LexA is the bacterial repressor that controls the SOS response to DNA damage. The site considered here combines loops with a short helical turn and a β-strand, and the binder is a nanobody of 115 residues.

The target sequence is: MKFIPAVSEASIVKIPLFTERCPAGFPSPAANYTESELDLNEYCIHRRHSTYFVRAIGNSMTDIGLYSGDLMVVDKAEQPRHGDIVIAEIEGEFTVKRLLLTPRPALQAMNPDFPSLYPDPETLQIFGVVTAFIHKTRRAD

The starting nanobody is: QVQLVESGGGLVQAGGSLRLSCAASGFRVIDKDIYWYRQAPGKEREWVAAIEPGSDSTEYADSVKGRFTISRDNAKNTVYLQMNSLKPEDTAVYYCYVLEKNSYWGQGTQVTVSA

Folding the sequences together gives this model.
Amino acid sequence: MKFIPAVSEASIVKIPLFTERCPAGFPSPAANYTESELDLNEYCIHRRHSTYFVRAIGNSMTDIGLYSGDLMVVDKAEQPRHGDIVIAEIEGEFTVKRLLLTPRPALQAMNPDFPSLYPDPETLQIFGVVTAFIHKTRRAD
Amino acid sequence: QVQLVESGGGLVQAGGSLRLSCAASGFRVIDKDIYWYRQAPGKEREWVAAIEPGSDSTEYADSVKGRFTISRDNAKNTVYLQMNSLKPEDTAVYYCYVLEKNSYWGQGTQVTVSA
Repeated sequence: MKFIPAVSEASIVKIPLFTERCPAGFPSPAANYTESELDLNEYCIHRRHSTYFVRAIGNSMTDIGLYSGDLMVVDKAEQPRHGDIVIAEIEGEFTVKRLLLTPRPALQAMNPDFPSLYPDPETLQIFGVVTAFIHKTRRAD
Repeated sequence: QVQLVESGGGLVQAGGSLRLSCAASGFRVIDKDIYWYRQAPGKEREWVAAIEPGSDSTEYADSVKGRFTISRDNAKNTVYLQMNSLKPEDTAVYYCYVLEKNSYWGQGTQVTVSA
């Protein structure tokens, strides 16, 4: 698994954010556009020095909209909590799952075609918490 | 920096009681799920009990329900396992456990239940 660190210095890139939400269901009339600004790095990255980008492989998390090839934003300094999406290491192998802590530690797949995992606690480590992911709708040419 | 230290184990006759303590440092016991596990000779480590953060919500393995009670004292940063009606099959090393990104175990405390 390749972890790409967030750059240590980045230019501020503020892009307009329309204040009116766009309907995803039935179309609605357009309203007046009012803009604020958003820098995607500020939106996605809480701690730059502990943040890594990781490509997802496989489809065990498709129920939350995470697909193979998506770019995950991972914070290694974040404390994992029950229900977080995490990158976990089990016996030297990495996986992305939902962390369950009750009644005992488990790694839940978010796709019914994949089993949840109940690793031996001695072999379980949490590398980091997935705080966001990006699904690009166009393939690069 | 995370440490867990168990104490309170010993030899007890069947039907007796013991209270185990798990003193924690490096985190607050109110903030984390904390677990008791045990390992009998020649067996895999097995889950015994859990206590959830911020509440008194507890869970138990079927083999100990009604006999064991997990609790915590937030002021002392300590988790307890009250073990009543002990049976010889409860003989094991008892460990407390927390997941703080890495897995952390105490050294364990021996509980021996004689017939």

All structures and binding changes described here are computational predictions, not experimental observations. Residues are numbered sequentially along each chain, without an antibody numbering scheme. Every mutation is in the nanobody, and each variant is compared with the template, the best design up to that point.

Asp33Val replaces a CDR1 aspartate that rests against target Leu101 and hydrogen-bonds to target Thr102. The modelled interface improves, and the variant becomes the template. Valine gives up the hydrogen bond but packs against both residues, suggesting that this patch prefers a small nonpolar group to a charge that is costly to desolvate.

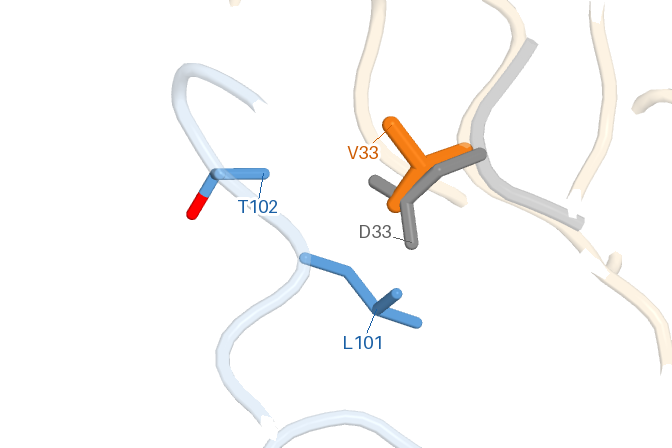
Asp33Val is shown with the old side chain in gray, the new one in orange, and target Leu101 and Thr102 in blue. Only one of the repeated predictions is pictured each time, with dashes for its possible hydrogen bonds; the text follows the consensus of the predictions, so the two can differ.

In CDR3, Leu99Lys is paired with Glu100Val. The leucine lightly contacts the target's Leu99, Leu101, Leu124 and Ile126, while the glutamate grazes target Gln79 and Pro80. The modelled interface deteriorates sharply. No reliable binding pose emerges; a charge facing so many aliphatic side chains is a plausible cause, although the two mutations cannot be separated.

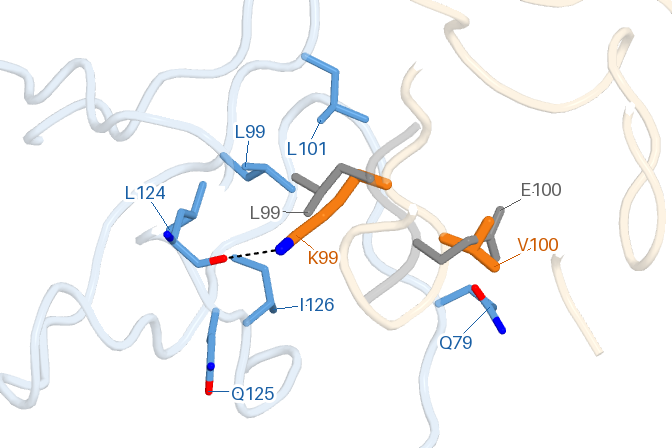
Leu99Lys and Glu100Val appear with target Gln79, Leu99, Leu101, Leu124 and Ile126.

Glu100Lys changes the same glutamate, now together with Lys101His. The original lysine lies against target Pro80, hydrogen-bonds to the backbone of target Lys76 and Phe127, and pairs its main chain with that of target Ile126. This combination improves the modelled interface, and both mutations are kept. Histidine exchanges the Phe127 bond for one to the backbone of target Glu78, preserves the rest and adds packing on target Gln79. The new lysine stays peripheral, so histidine seems the likelier contributor, though it is not isolated here.

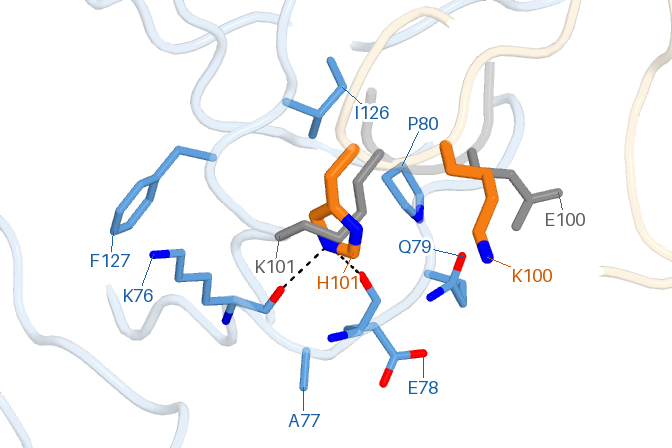
Lys101His and Glu100Lys are drawn with target Lys76 to Pro80, Ile126 and Phe127.

Tyr97Trp and Asn102Asp alter a CDR3 tyrosine that sits against target Pro105 and Pro121 and an asparagine that just reaches target Gln125. The modelled interface deteriorates. Both new residues keep the same partners, so the contacts leave the loss unexplained.

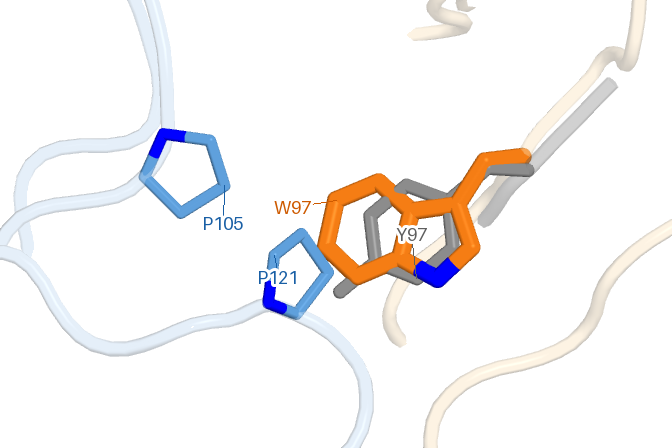
Tyr97Trp is shown beside target Pro105 and Pro121.

His101Gln replaces the ring that packs on target Gln79 and Pro80 and bonds to the backbone of target Lys76 and Glu78. Here the modelled interface deteriorates. Glutamine retains the Lys76 bond and the main-chain pairing with target Ile126, but loses the Glu78 bond and the packing. A flexible amide apparently reproduces only part of what the flat imidazole offers.

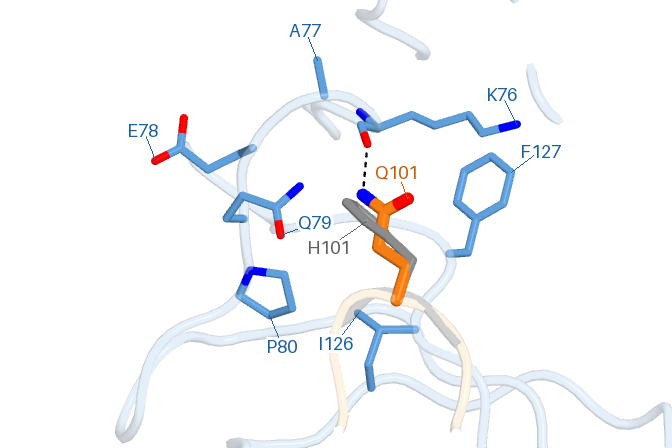
His101Gln appears with target Lys76 to Pro80 and Ile126.

In CDR2, Glu52Val removes a glutamate that leans on target Thr102. The modelled interface is essentially unchanged, and the template stands. Valine scarcely reaches the threonine, which suggests that this contact matters little.

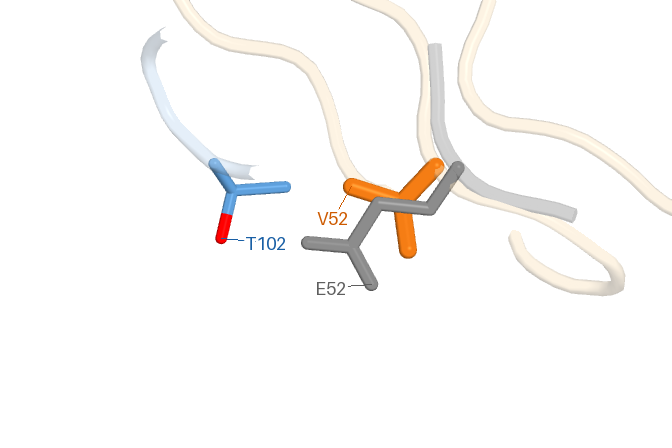
Glu52Val is drawn next to target Thr102.

Glu52Val returns alongside Asn102Arg, replacing the residues that respectively pack on target Thr102 and graze target Gln125. With this pair the modelled interface improves, and both enter the template. Valine again makes little contact, arginine brushes target Leu124 and Gln125, and the binder's framework Trp105 gains a hydrogen bond to target Glu122. Since Glu52Val alone is neutral, the gain probably depends on the change at position 102, perhaps through a small adjustment of neighbouring residues.

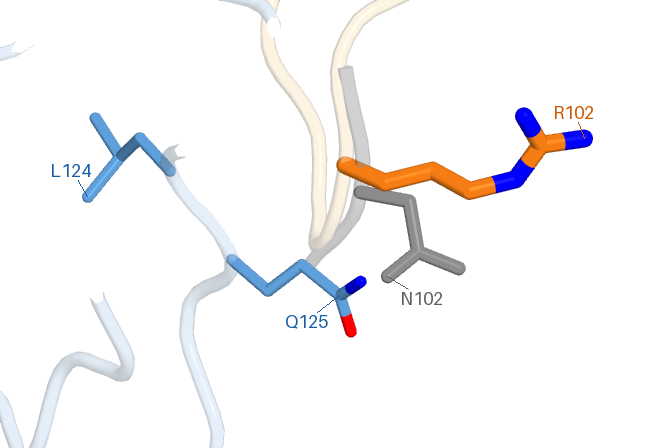
Asn102Arg is shown with target Leu124 and Gln125.

His101Leu puts an aliphatic side chain in place of the histidine that engages the target loop from Lys76 to Pro80. A large deterioration of the modelled interface follows. At this position only the main-chain bond to target Ile126 survives, and elsewhere binder Leu99 loses its packing on target Pro105. Histidine, glutamine and leucine lose side-chain hydrogen bonds in that order, supporting the inference that the loop's backbone needs a polar partner.

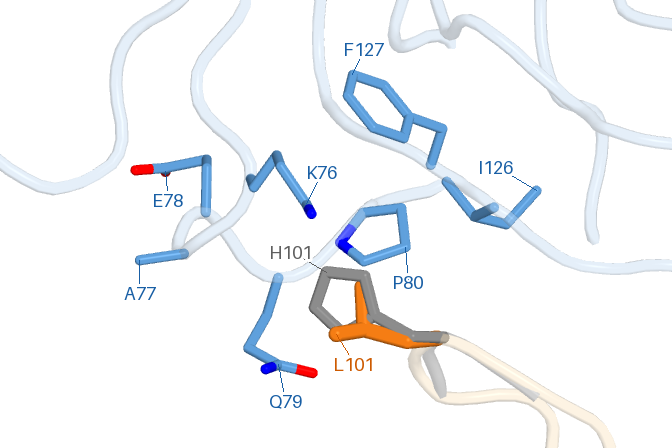
His101Leu is seen with target Lys76 to Pro80 and Ile126.

Val33Tyr and Tyr35Gln both lie in CDR1. The valine contacts target Leu101 and Thr102; the tyrosine bonds to the backbone of target Leu101 and packs against that residue and target Arg104 and Pro105. The modelled interface deteriorates severely, and the nanobody can no longer be placed with confidence. Crowding at position 33, loss of the ring at 35, or both could be responsible.

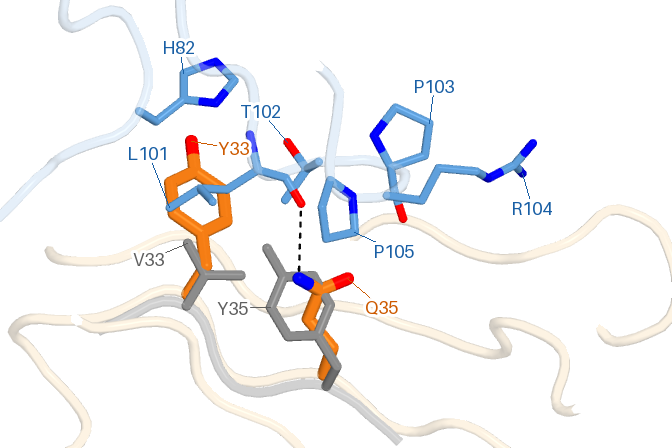
Tyr35Gln and Val33Tyr are drawn with target His82 and Leu101 to Pro105.

Tyr35Phe removes only the hydroxyl through which the tyrosine bonds to the backbone of target Leu101. The modelled interface deteriorates. The ring still packs on target Leu101, Arg104 and Pro105, while binder Leu99 shifts its packing from target Pro105 to Leu101. The missing hydrogen bond is the simplest explanation.

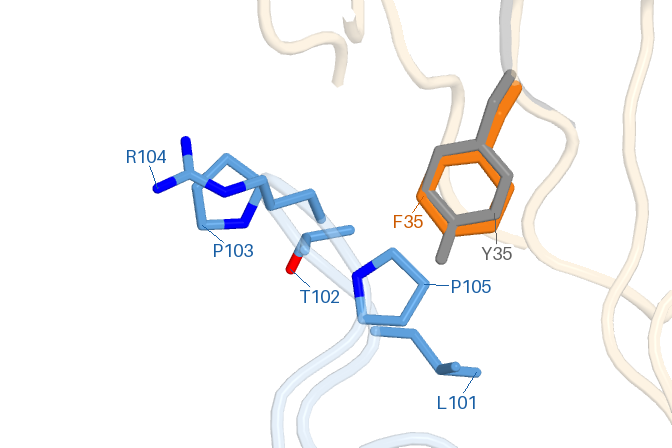
Tyr35Phe appears alongside target Leu101 to Pro105.

Tyr97Lys and Ser103Phe replace the tyrosine against target Pro105 and Pro121 and a CDR3 serine bonded to the backbone of that same Pro121. Together they make the modelled interface deteriorate greatly. Lysine keeps only the Pro121 contact, and phenylalanine trades the hydrogen bond for packing on both prolines and target Leu124. The added packing seems not to repay the lost bond, the new charge or the extra bulk, whose effects are not separated.

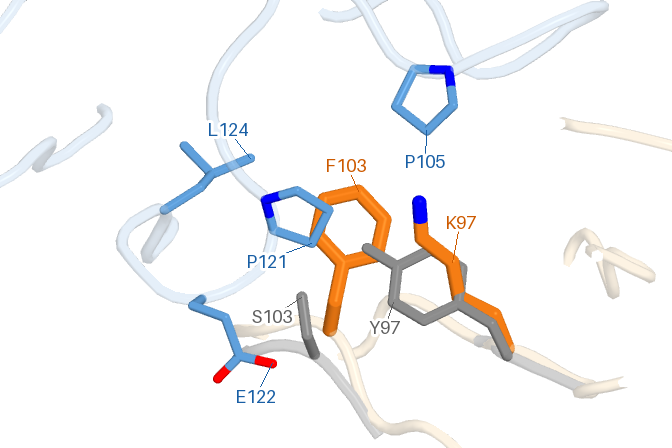
Ser103Phe and Tyr97Lys are shown with target Pro105, Pro121, Glu122 and Leu124.

Another variant joins Tyr97Trp, facing the two target prolines, with Arg102Tyr, where arginine skims target Leu124 and Gln125. The modelled interface deteriorates markedly. Tryptophan keeps both proline contacts and the new tyrosine packs on target Gln125, but among other shifts, binder His101 loses its packing on target Pro80 and binder Trp105 its bond to target Glu122. The larger rings may displace CDR3; both variants carrying Trp97 fare poorly, though neither isolates it.

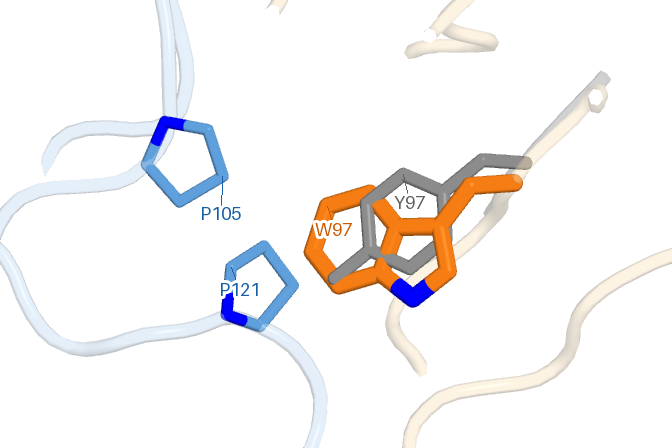
Tyr97Trp is drawn against target Pro105 and Pro121.

Glu59Asp shortens a CDR2 residue lying on target Pro103, while Ser103Tyr replaces the serine bonded to target Pro121. The result is a steep deterioration of the modelled interface. Aspartate keeps its contact, whereas tyrosine packs on target Pro105 and Pro121 without the hydrogen bond, and binder Trp105 loses its packing on target Pro121 and its bond to Glu122. As with phenylalanine, an aromatic ring at binder position 103 is the suspected, but unproven, cause.

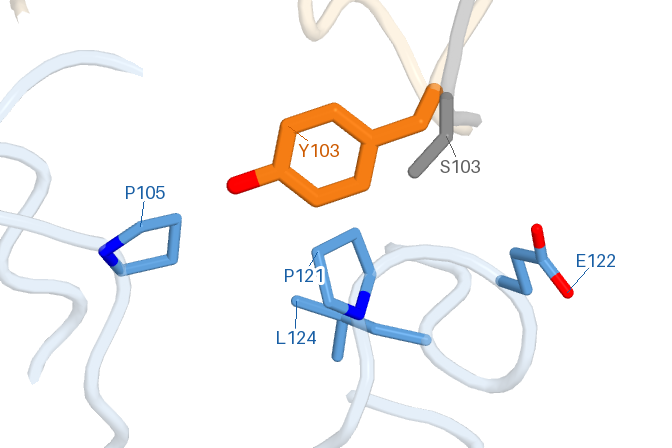
Ser103Tyr appears with target Pro105, Pro121, Glu122 and Leu124.

Glu59Leu makes the side chain on target Pro103 nonpolar. The modelled interface holds about level, and the mutation is not adopted. Leucine reaches target Thr102 as well as Pro103, so neither the charge nor the extra contact appears decisive.

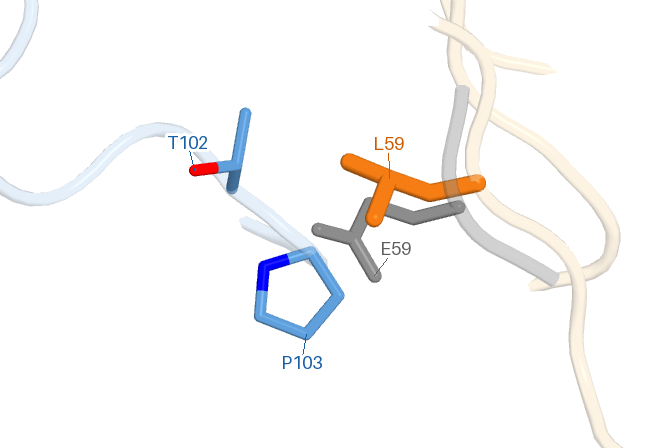
Glu59Leu is shown beside target Thr102 and Pro103.

Tyr97Val substitutes a small branched side chain for the ring on target Pro105 and Pro121. The modelled interface improves, and valine is carried forward. It has no persistent target contact itself, but binder Tyr37 and Ser103 now pack on target Pro121, and binder Arg45 gains a salt bridge to target Asp120. Hydrogen bonds from binder Lys32 to target Gln79 and from binder Trp105 to target Glu122 are lost. Removing bulk probably lets the surrounding residues settle more closely around the proline.

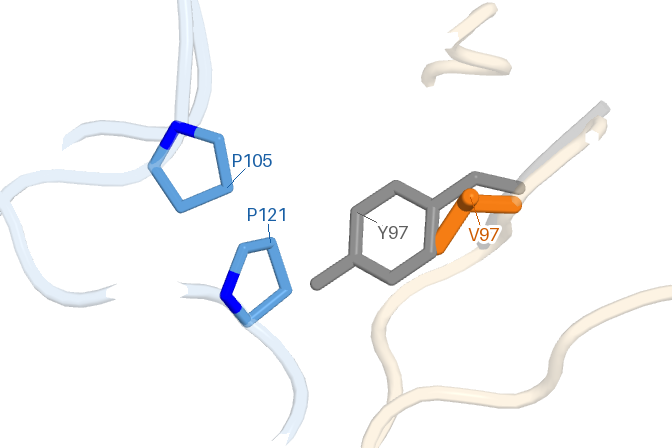
Tyr97Val is seen with target Pro105 and Pro121.

Val33Thr and Leu99Trp change the valine on target Leu101 and Thr102 and the leucine that now packs on target Pro105 and Leu124. The modelled interface deteriorates strongly. Threonine only grazes the valine's partners, while tryptophan spreads across target Leu101, Pro105, Pro121, Leu124 and Ile126. Broader contact need not mean better fit: the indole may overfill the space, and the hydroxyl may suit position 33 poorly.

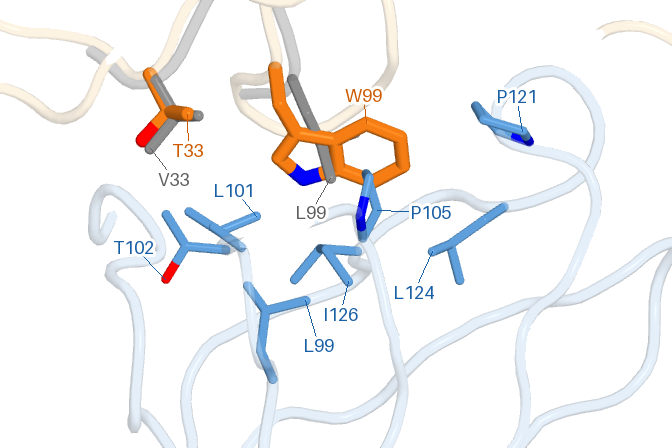
Leu99Trp and Val33Thr are drawn with target Leu101, Thr102, Pro105, Pro121, Leu124 and Ile126.

Val52His and Arg102Val replace residues in glancing contact with target Thr102 and Leu124, respectively. There is no appreciable change in the modelled interface, and the template is retained. Histidine packs on target Thr102 and valine on target Gln125. Unless the two effects cancel, a positive charge at binder position 102 is not essential.

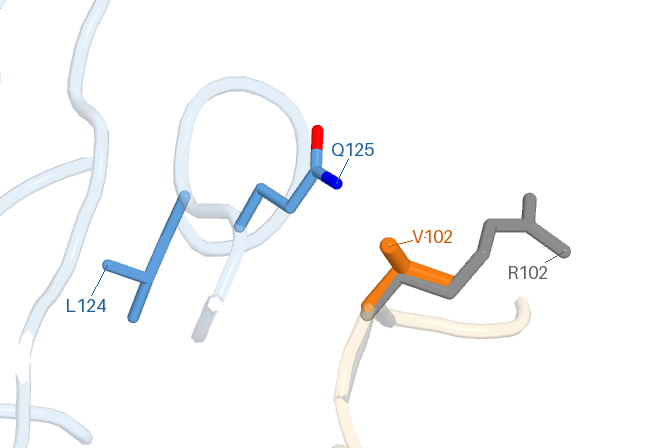
Arg102Val appears next to target Leu124 and Gln125.

Tyr35Ile replaces the tyrosine that bonds to the backbone of target Leu101 and lies against target Arg104 and Pro105. The modelled interface deteriorates by a wide margin. Isoleucine hardly reaches target Leu101 and Pro105, and despite small gains elsewhere, binder Val33 and Leu99 also lose packing. The penalty is greater than that of phenylalanine in an earlier template, suggesting that ring and hydroxyl both contribute.

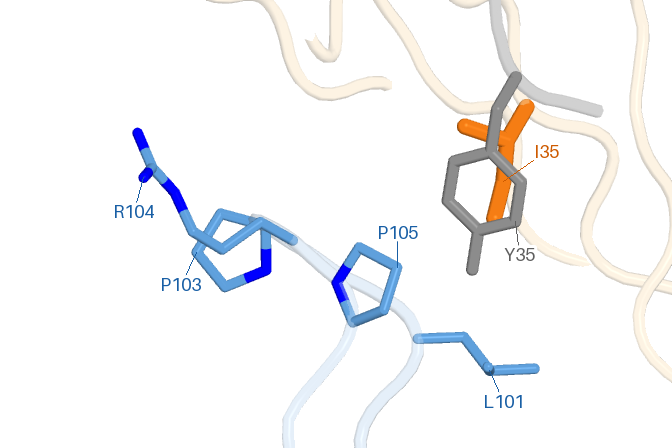
Tyr35Ile is shown with target Leu101, Pro103, Arg104 and Pro105.

The best design overall carries Asp33Val, Glu52Val, Tyr97Val, Glu100Lys, Lys101His and Asn102Arg. Its modelled interface is greatly improved over the starting one and is predicted with confidence.

Its sequence is: QVQLVESGGGLVQAGGSLRLSCAASGFRVIDKVIYWYRQAPGKEREWVAAIVPGSDSTEYADSVKGRFTISRDNAKNTVYLQMNSLKPEDTAVYYCVVLKHRSYWGQGTQVTVSA

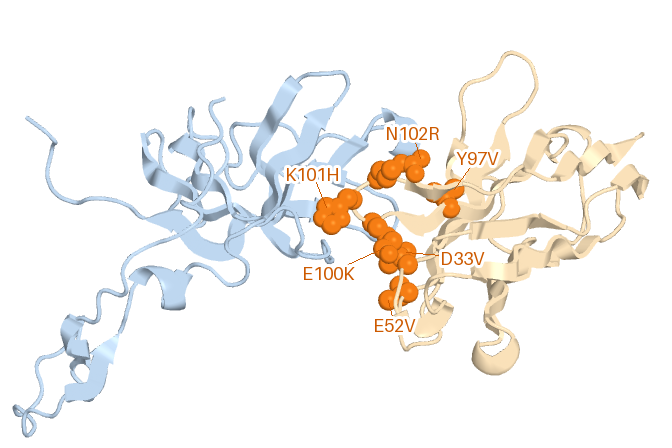
The whole final complex shows the target in pale blue, the nanobody in pale orange and the mutated side chains as orange spheres.

The predictions favor a binder that hydrogen-bonds to the target's exposed backbone and fits its nonpolar surface without crowding. Binder position 35 calls for tyrosine, with its hydroxyl on the backbone of target Leu101 and its ring against target Arg104 and Pro105. Binder position 101 does best with histidine, which bonds to the backbone of target Lys76 and Glu78 while its main chain pairs with target Ile126. Around these anchors, the favored binder residues are modest in size: valine at 33 and 97, leucine at 99 and serine at 103. The unmutated framework also takes part, with Tyr37, Arg45 and Trp105 engaging target Asp120 to Glu122, and Trp47 covering target Pro103 and Arg104.

Binder positions 52, 59 and 102 appear more tolerant. The predictions argue against removing the hydrogen-bonding rings at 35 and 101 and, on the less direct evidence of paired mutations, against lysine at 97 or 99 and large aromatic side chains at 33, 97, 99 or 103.